The target is a DUF3368 domain-containing protein from Methanomicrobiales.

Target sequence: MQIVDLEPGQVSEIYKLHREHRGLSYRDLSAFVLARDTQAVLVTGDGHLRMMAGKNGVTCHGTLWVLDALVDAGILTGPHAADALRTMQANNRWLPKTECEARIRTWKP

Starting nanobody sequence: DVQLVESGGGLVQPGGSLRLSCAASESIISYYIMAWYRQGPGEQRELVAVIFGEDNAYYADSVKGRFTISRDNAKNMVYLLMSNLRPEDTAVYYCNRFKGEPWGQGTQVTVSS

Computed backbone of the complex, before any changes:
Amino acid sequence: MQIVDLEPGQVSEIYKLHREHRGLSYRDLSAFVLARDTQAVLVTGDGHLRMMAGKNGVTCHGTLWVLDALVDAGILTGPHAADALRTMQANNRWLPKTECEARIRTWKP
Amino acid sequence: DVQLVESGGGLVQPGGSLRLSCAASESIISYYIMAWYRQGPGEQRELVAVIFGEDNAYYADSVKGRFTISRDNAKNMVYLLMSNLRPEDTAVYYCNRFKGEPWGQGTQVTVSS
């Protein structure tokens, strides 16, 4: 069971990626490589990690996508998602204002 | 690959509490939506709770106010604190990345008087 170790090829690749992406940690790069190789969705607010994931075909999403997915899954109602997004906006200025407001209008008309 | 091992299930009386644990094999759970699911006898697996980002947590209506999902990124642990348990909470509980595979063996929770 290979549950705590990356494959040697993955470790080598992470080391090379770190030299190319000094702003990303080894943990960031490990998460990227694992998401790519397991076809998992990566969730991060780090702009560099999101850009690298996108260039390499790794599905990477931010907060808005997660809220959309939770509404679609029936975990959140529209109004609850809108309230959650308002709270997140108050705590995080970089969230895309126009896209957030569009979601809120849809979820809490 | 990331391995997730569930534990902490058991037999409990209605109104009781349990804390489920999920141990991850890698120090990366903060980069994913982590989730608890459950599957009752003869039922489909259903999403119970999720946690992501700066500890944003959300719950299915059936458990809201009674269950709390949390995580400890330093220990690679995800938790589900279940309070005021009811017979209908009886299920095998699974920890996974949201929409992730593969599934672990889960941990059985039985709520019976």

The structures and binding effects described here may be plausible, but all are computed rather than measured.

## Trial 1: Aromatics in CDR2 and CDR3

In the starting binder, our first reference, Phe52 rests on target Val66 and Met88, Tyr58 covers target Leu67, Leu70, Leu76, Ala84 and Met88, and Phe98 grazes target Ala69. What follows from Phe52 to Met, Tyr58 to Phe and Phe98 to Leu?

Prediction: The modelled interface deteriorates, and the binder has no reliable placement. Keeping these side chains hydrophobic is apparently not enough, though no single substitution can be blamed.

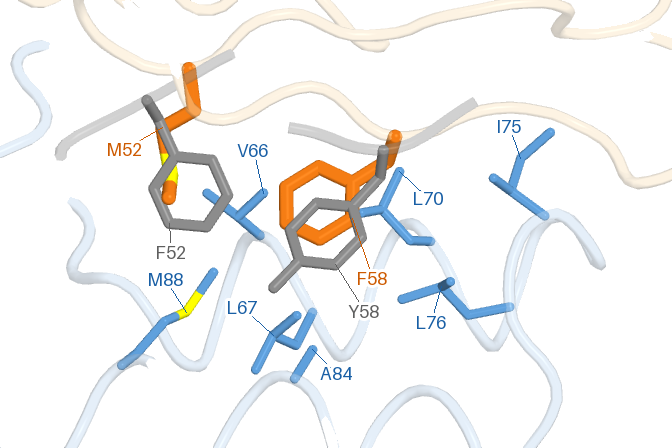
Tyr58 to Phe and Phe52 to Met near target Val66, Leu70 and Met88, with old side chains gray, new ones orange and target residues blue. Here and below, any dashes link polar atoms that lie close in one sampled model; the text counts only contacts that most of the models share.

## Trial 2: Aromatics in CDR1 and CDR2

Binder Tyr32, in CDR1, hydrogen-bonds to the backbone of target Ala31 and lies against Ala40, Val41 and Leu42. Binder Phe52 and Tyr58 share target Met88. Can Tyr32 to Thr, Phe52 to Ile and Tyr58 to Met do the work of these rings?

Prediction: The variant is inferior by the score, with an uncertain pose. Non-aromatic side chains may cover these surfaces less fully.

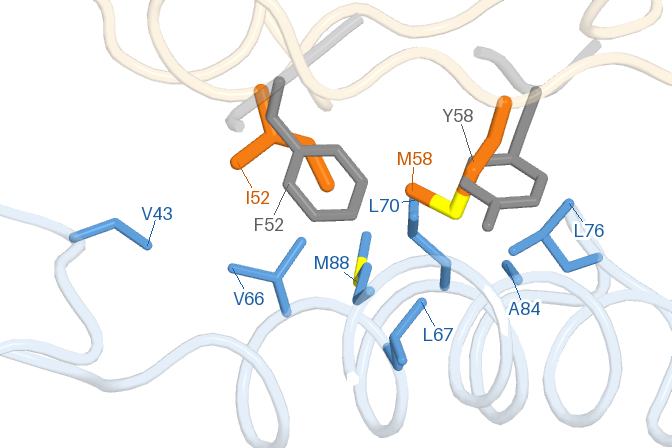
Tyr58 to Met and Phe52 to Ile beside target Val66, Leu70 and Met88.

## Trial 3: Polarity in CDR1

Binder Ile29 has no consistent partner, while Ser30 brushes target Arg27 and Val43. How do Ile29 to Ser and Ser30 to Glu fare?

Prediction: Predicted binding is reduced. Glutamate could in principle pair with the arginine, but no dependable pose emerges to show it.

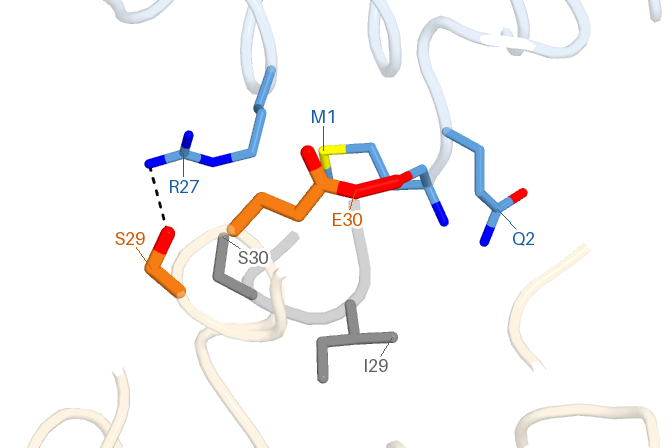
Ser30 to Glu and Ile29 to Ser with target Met1, Gln2 and Arg27.

## Trial 4: Position 52 alone

What does Phe52 to Met do by itself, where the binder's ring meets target Val66 and Met88?

Prediction: This design is less likely to bind, by the model, and cannot be placed with confidence. In this background, a rigid ring may help hold the binder in position.

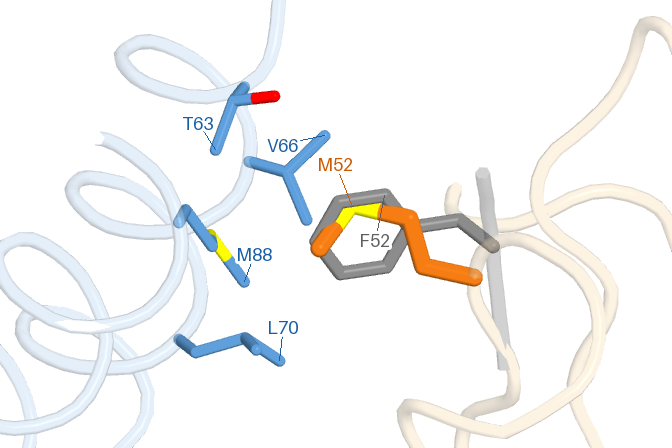
Phe52 to Met among target Thr63, Val66, Leu70 and Met88.

## Trial 5: A proline and two leucines

Binder Ile28 touches target Ala31 and Leu34. Binder Tyr31 lies against target Arg27, Asp28, Ala31 and Leu49, hydrogen-bonds to Asp28 and pairs backbones with Val43. What if Ile28 to Pro and Tyr31 to Leu accompany Phe98 to Leu, near target Ala69?

Prediction: The modelled interaction gets weaker, and the pose is unresolved. Leucine cannot form side-chain hydrogen bonds and proline constrains the loop; either could contribute.

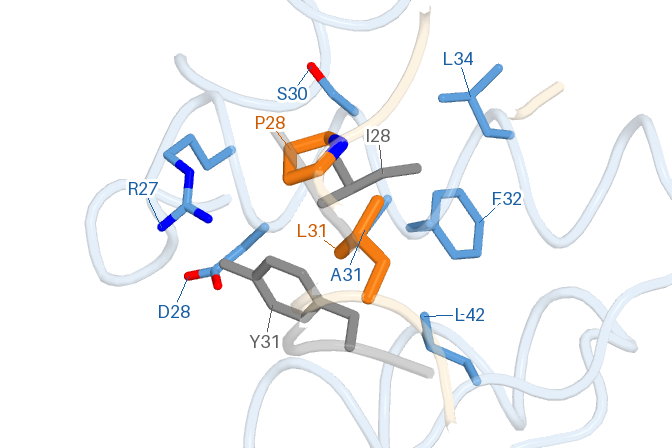
Tyr31 to Leu and Ile28 to Pro, overlaid on the reference pose, near target Asp28, Ala31 and Leu34.

## Trial 6: Neighbours in CDR3

Binder Arg97 hydrogen-bonds to target Thr38, and binder Phe98 just reaches target Ala69. What comes of Arg97 to Gly with Phe98 to Ile?

Prediction: By the score, the pair is inferior. No clear binding arrangement appears, perhaps because glycine gives up the hydrogen bond and loosens the loop.

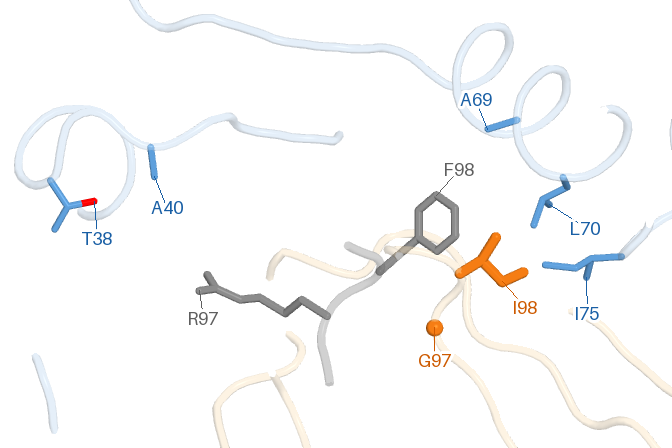
Phe98 to Ile and Arg97 to Gly near target Thr38, Ala69 and Leu70.

## Trial 7: Position 29 alone

Binder Ile29 makes no lasting contact with the target. Does Ile29 to Ser matter on its own?

Prediction: It reduces predicted binding and leaves the placement doubtful. The contacts do not explain why. The starting design remains the reference.

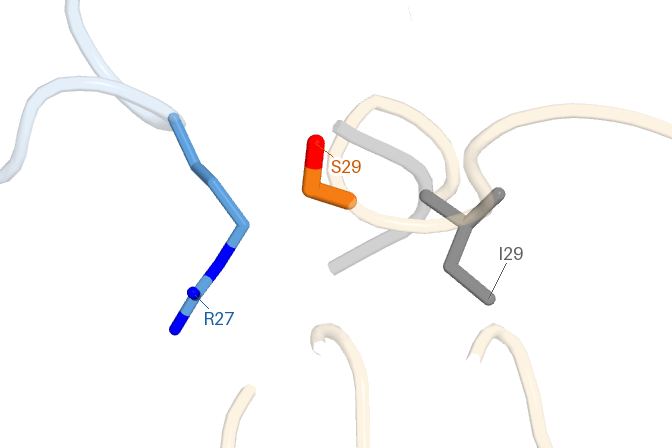
Ile29 to Ser beside target Arg27.

## Trial 8: Slightly smaller side chains

Binder Tyr31 bonds to target Asp28, binder Ile33 meets target Val43 and Val66, and binder Tyr58 covers the patch around target Leu70. What about Tyr31 to His, Ile33 to Val and Tyr58 to Phe?

Prediction: The modelled interface improves, and this becomes the reference. His31 keeps hydrogen bonds to target Asp28 and Val43, Val33 retains target Val66, and Phe58 covers the same patch. Histidine may suit its partly polar site, but the three effects are not separated here.

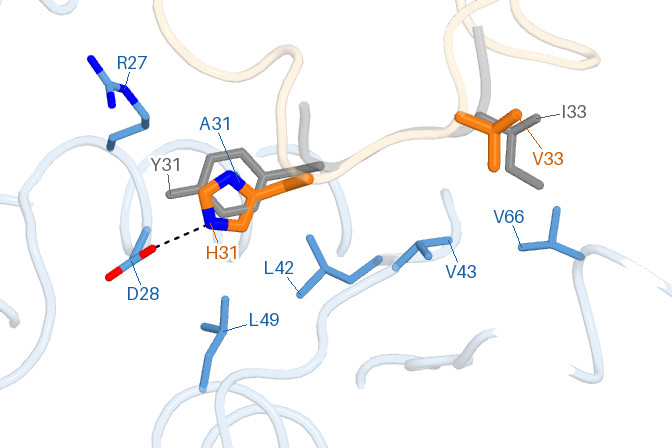
Tyr31 to His and Ile33 to Val with target Asp28, Val43 and Val66.

## Trial 9: Position 29 near histidine

Binder Ile29 still lacks a steady partner. What does Ile29 to Ser do in this reference?

Prediction: Predicted binding is improved, and the serine is kept. Ser29 takes over contact with target Arg27 from binder Ser27 and His31. Ser27 now reaches target Leu34 and His31 hydrogen-bonds to target Thr44, although binder Ile28 leaves target Ala31. The loop seems to resettle, and the contrast with trial 7 shows how much a substitution depends on its background.

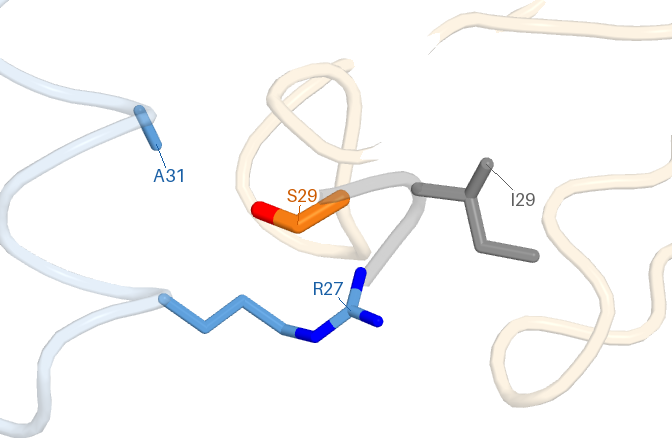
Ile29 to Ser near target Arg27 and Ala31.

## Trial 10: Changing charges

Binder Ser30 skims target Val43; in the binder's CDR2, Asp55 has no regular contact and Tyr59 grazes target Ile75. How does the model receive Ser30 to Glu, Asp55 to Gly and Tyr59 to Arg?

Prediction: The modelled interaction gets stronger, so all three carry forward. Glu30 forms a salt bridge with target Arg27, and binder Phe98 gains target Val66. Since Gly55 and Arg59 remain peripheral, the charge pair is the likeliest cause, though it is not tested alone.

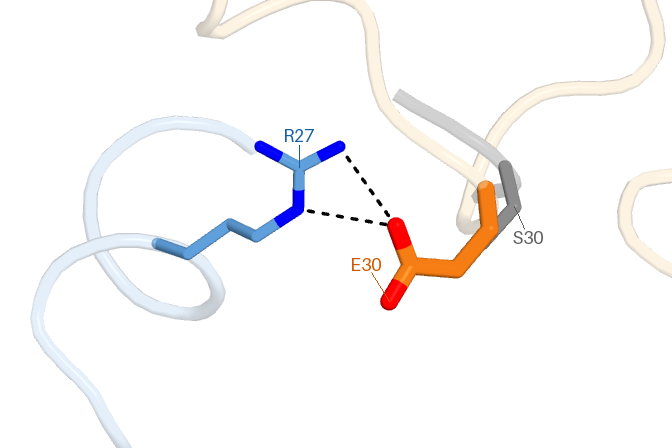
Ser30 to Glu beside target Arg27.

## Trial 11: Flexibility in CDR2

Binder Phe52 now sits against target Thr63, Val66 and Met88, while binder Arg59 hardly reaches target Ile75. What happens with Phe52 to Met and Arg59 to Gly?

Prediction: The result is superior by the score and becomes the reference. Met52 keeps target Thr63 and Val66 but not Met88, binder Phe98 loses target Val66, and binder Asp1 approaches the like-charged target Glu7. These contacts do not account for the gain. The difference from trial 4 could reflect Gly59 or the earlier substitutions.

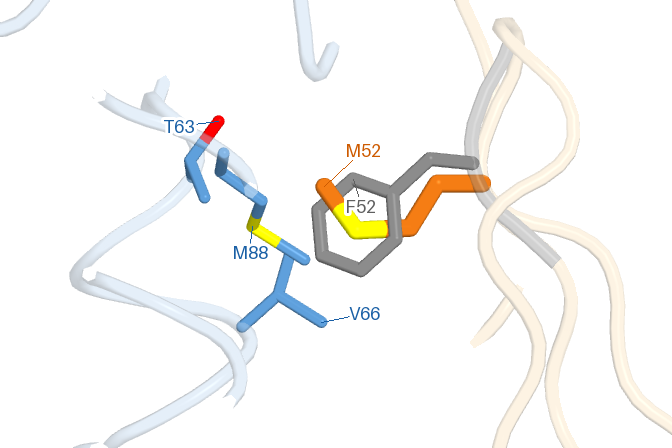
Phe52 to Met with target Thr63, Val66 and Met88.

## Trial 12: The middle of CDR1

Binder Ser29 touches target Arg27, binder His31 bonds to target Asp28 and Thr44, and binder Tyr32 bonds to the target backbone at Ala31 and Ala35. Where do Ser29 to Ala, His31 to Asp and Tyr32 to Asn lead?

Prediction: The modelled interface deteriorates sharply. The binder shifts, Ala29 and Asn32 find no stable partners, and Asp31 lies near target Asp28. Charge repulsion and lost aromatic packing probably both contribute.

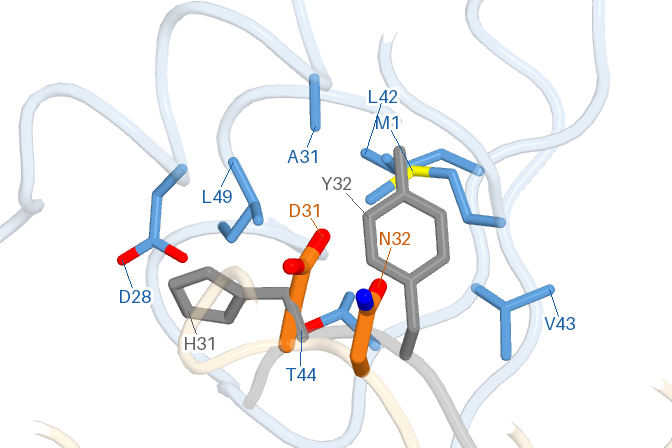
His31 to Asp and Tyr32 to Asn near target Asp28, Ala31 and Thr44.

## Trial 13: Threonine at position 58

Binder Phe58 spans target Leu67, Leu70, Leu76, Ala84 and Met88. What is the effect of Phe58 to Thr on this hydrophobic patch?

Prediction: The design is more likely to bind, by the model, and is the new reference. Thr58 only brushes the patch, but binder Leu47 gains target Leu70, binder Met52 gains target Met88, and binder Asn56 hydrogen-bonds to target Asn91. A smaller side chain may let its neighbours settle closer.

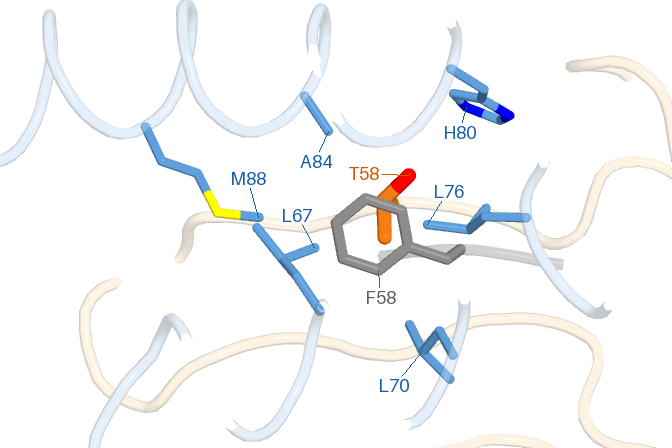
Phe58 to Thr among target Leu67, Leu70, Leu76 and Met88.

## Trial 14: The ring at position 31

Binder His31 hydrogen-bonds to target Asp28 and Thr44 while nestling against Ala31 and Leu49. What does His31 to Tyr, restoring the starting residue, bring?

Prediction: Predicted binding is greatly reduced. Tyrosine keeps the Asp28 bond and similar packing but loses the Thr44 bond, and binder Ser25 and Ser27 release target Asp5. This single substitution suggests that the compact histidine links both polar partners without displacing the loop.

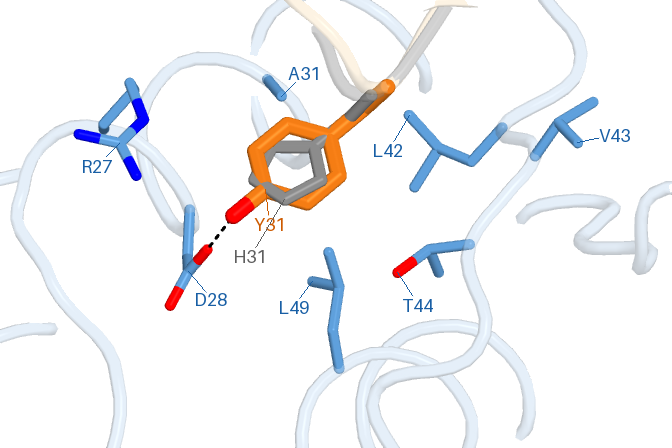
His31 to Tyr with target Asp28, Thr44 and Leu49.

## Trial 15: Leucines and a longer amide

Binder Tyr32 engages target Ala31, Ala35 and Leu42, binder Val50 meets target Leu70, and binder Asn56 contacts target Met88 and Asn91. How do Tyr32 to Leu, Val50 to Leu and Asn56 to Gln compare?

Prediction: The variant is far inferior by the score, with no trustworthy pose. Leu32 cannot supply tyrosine's hydrogen bonds, and the longer CDR2 side chains may crowd the interface.

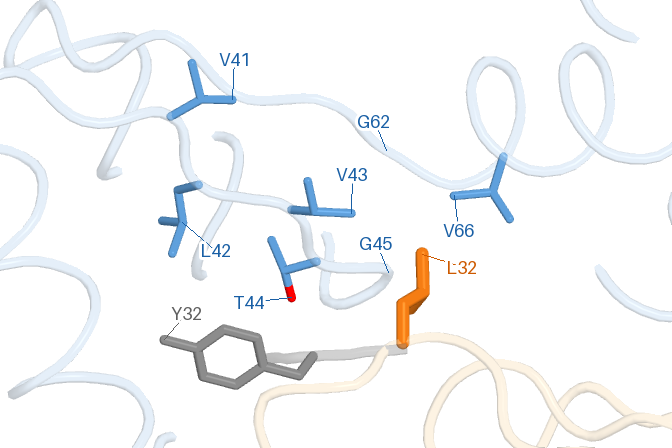
Tyr32 to Leu near target Val41, Leu42 and Val43.

## Trial 16: Along CDR1

Binder Ser27 hydrogen-bonds to target Asp5 and touches Leu6, Ser30 and Leu34. Binder Ser29 meets target Arg27, and binder His31 links target Asp28 and Thr44. What results from Ser27 to Gly, Ser29 to Thr and His31 to Phe?

Prediction: The modelled interaction gets much weaker. Gly27 loses the serine's contacts, Thr29 has no steady partner, and Phe31 keeps packing and its backbone bond but makes no side-chain hydrogen bonds. As in trial 14, a ring alone seems insufficient.

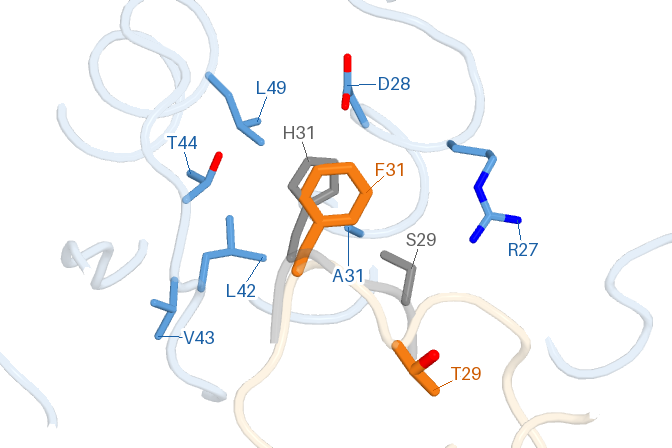
His31 to Phe and Ser29 to Thr near target Arg27, Asp28 and Thr44.

## Trial 17: More hydrophobic side chains

Binder Ser27 bonds to target Asp5, binder Tyr32 bonds to target Ala31 and Ala35, and binder Gly59 skims target Leu76 and His80. What do Ser27 to Leu, Tyr32 to Phe and Gly59 to Leu produce?

Prediction: By the model, this variant is much less likely to bind. Leu27 and Leu59 make only glancing contact, and Phe32 stays against the helix without bonding to it. Binder Thr58 gains packing on target Leu70 and Leu76, apparently too little to offset the lost hydrogen bonds.

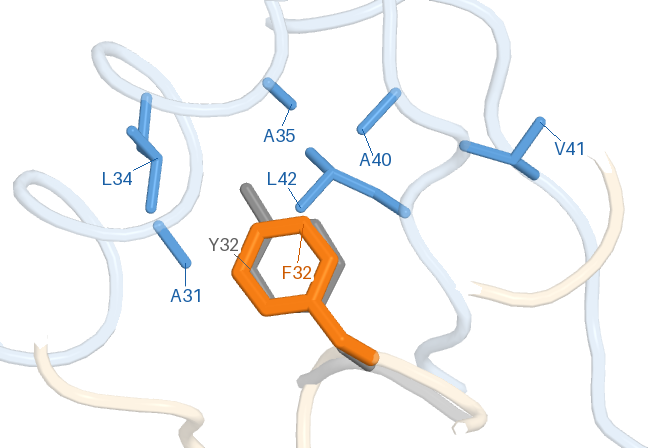
Tyr32 to Phe beside target Ala31, Leu34, Ala35 and Leu42.

## Trial 18: Moving hydroxyl groups

Binder Phe98 now lies on target Trp65, Val66, Ala69 and Leu70, while binder Ser29 and Tyr32 hold the target helix at Arg27, Ala31 and Ala35. What about Ser29 to Ala, Tyr32 to Phe and Phe98 to Tyr?

Prediction: The modelled interface deteriorates greatly. The pose moves, Phe32 relocates to target Val43, Thr44 and Gly45, and Tyr98 retains only target Leu70. A hydroxyl may anchor binder position 32 yet suit the nonpolar surroundings of position 98 poorly.

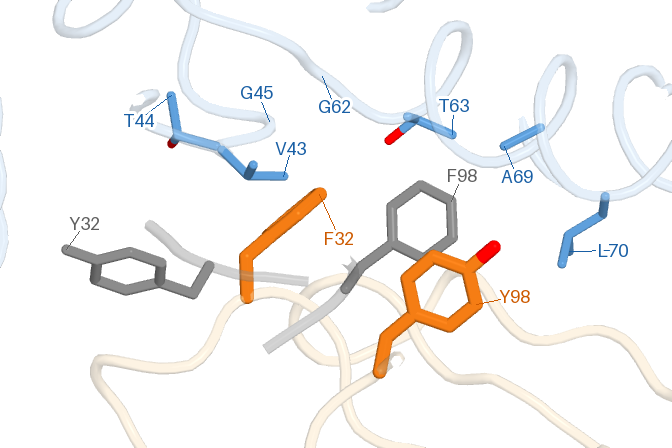
Tyr32 to Phe and Phe98 to Tyr with target Val43, Thr44, Gly45 and Leu70.

## Trial 19: Positions 32 and 98

Binder Tyr32 bonds to the target's helical backbone, and binder Phe98 covers the surface around target Trp65 and Val66. How does Tyr32 to Phe combine with Phe98 to Thr?

Prediction: Predicted binding is sharply reduced, and no convincing pose is found. Removing hydrogen bonds and aromatic packing together may loosen both sites.

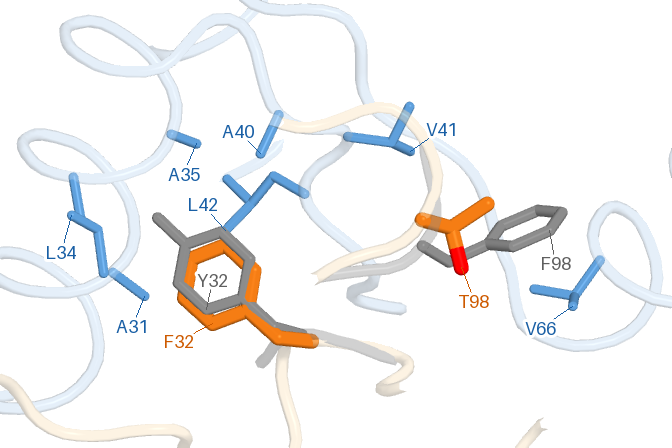
Tyr32 to Phe and Phe98 to Thr near target Ala31, Ala35 and Val66.

## What the target favors

The best design comes from trial 13 and is far superior to the start by the score, with a confidently modelled interface. It carries Ile29 to Ser, Ser30 to Glu, Tyr31 to His, Ile33 to Val, Phe52 to Met, Asp55 to Gly, Tyr58 to Thr and Tyr59 to Gly.

Final sequence: DVQLVESGGGLVQPGGSLRLSCAASESISEHYVMAWYRQGPGEQRELVAVIMGEGNATGADSVKGRFTISRDNAKNMVYLLMSNLRPEDTAVYYCNRFKGEPWGQGTQVTVSS

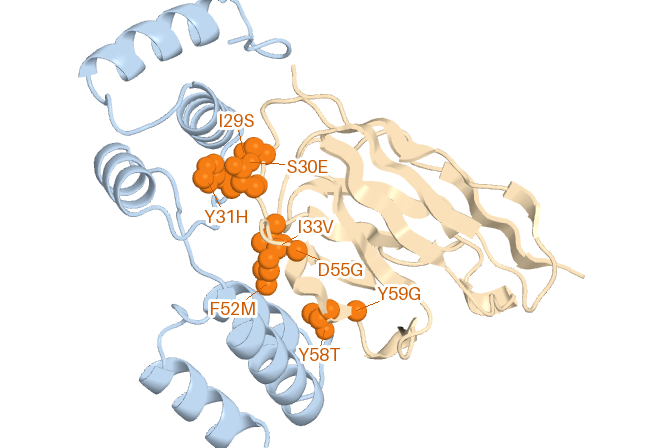
The final complex, with the target pale blue, the binder pale orange and side chains that differ from the start as orange spheres.

The predictions favor precisely placed polar groups in CDR1: binder Ser27 for target Asp5, a small Ser29 and an acidic Glu30 for target Arg27, His31 for target Asp28 and Thr44, and Tyr32 for the target backbone at Ala31 and Ala35. Single substitutions support His31 and, depending on background, Ser29; the others rest on combined changes.

Against the target's hydrophobic surface around Val66, Leu70 and Met88, they favor nonpolar binder residues Leu47, Val50, Met52 and Phe98, with a small threonine at 58. Binder Asn56 and Arg97 add hydrogen bonds to target Asn91 and Thr38, and framework Asp61 bonds to target Ile75, Thr77 and His80.

The predictions disfavor designs that put an acid or a larger ring at binder position 31, strip the hydroxyls from positions 27 and 32, or replace Phe98. A substitution that fails in one background can still deserve another trial once the rest of the interface has changed.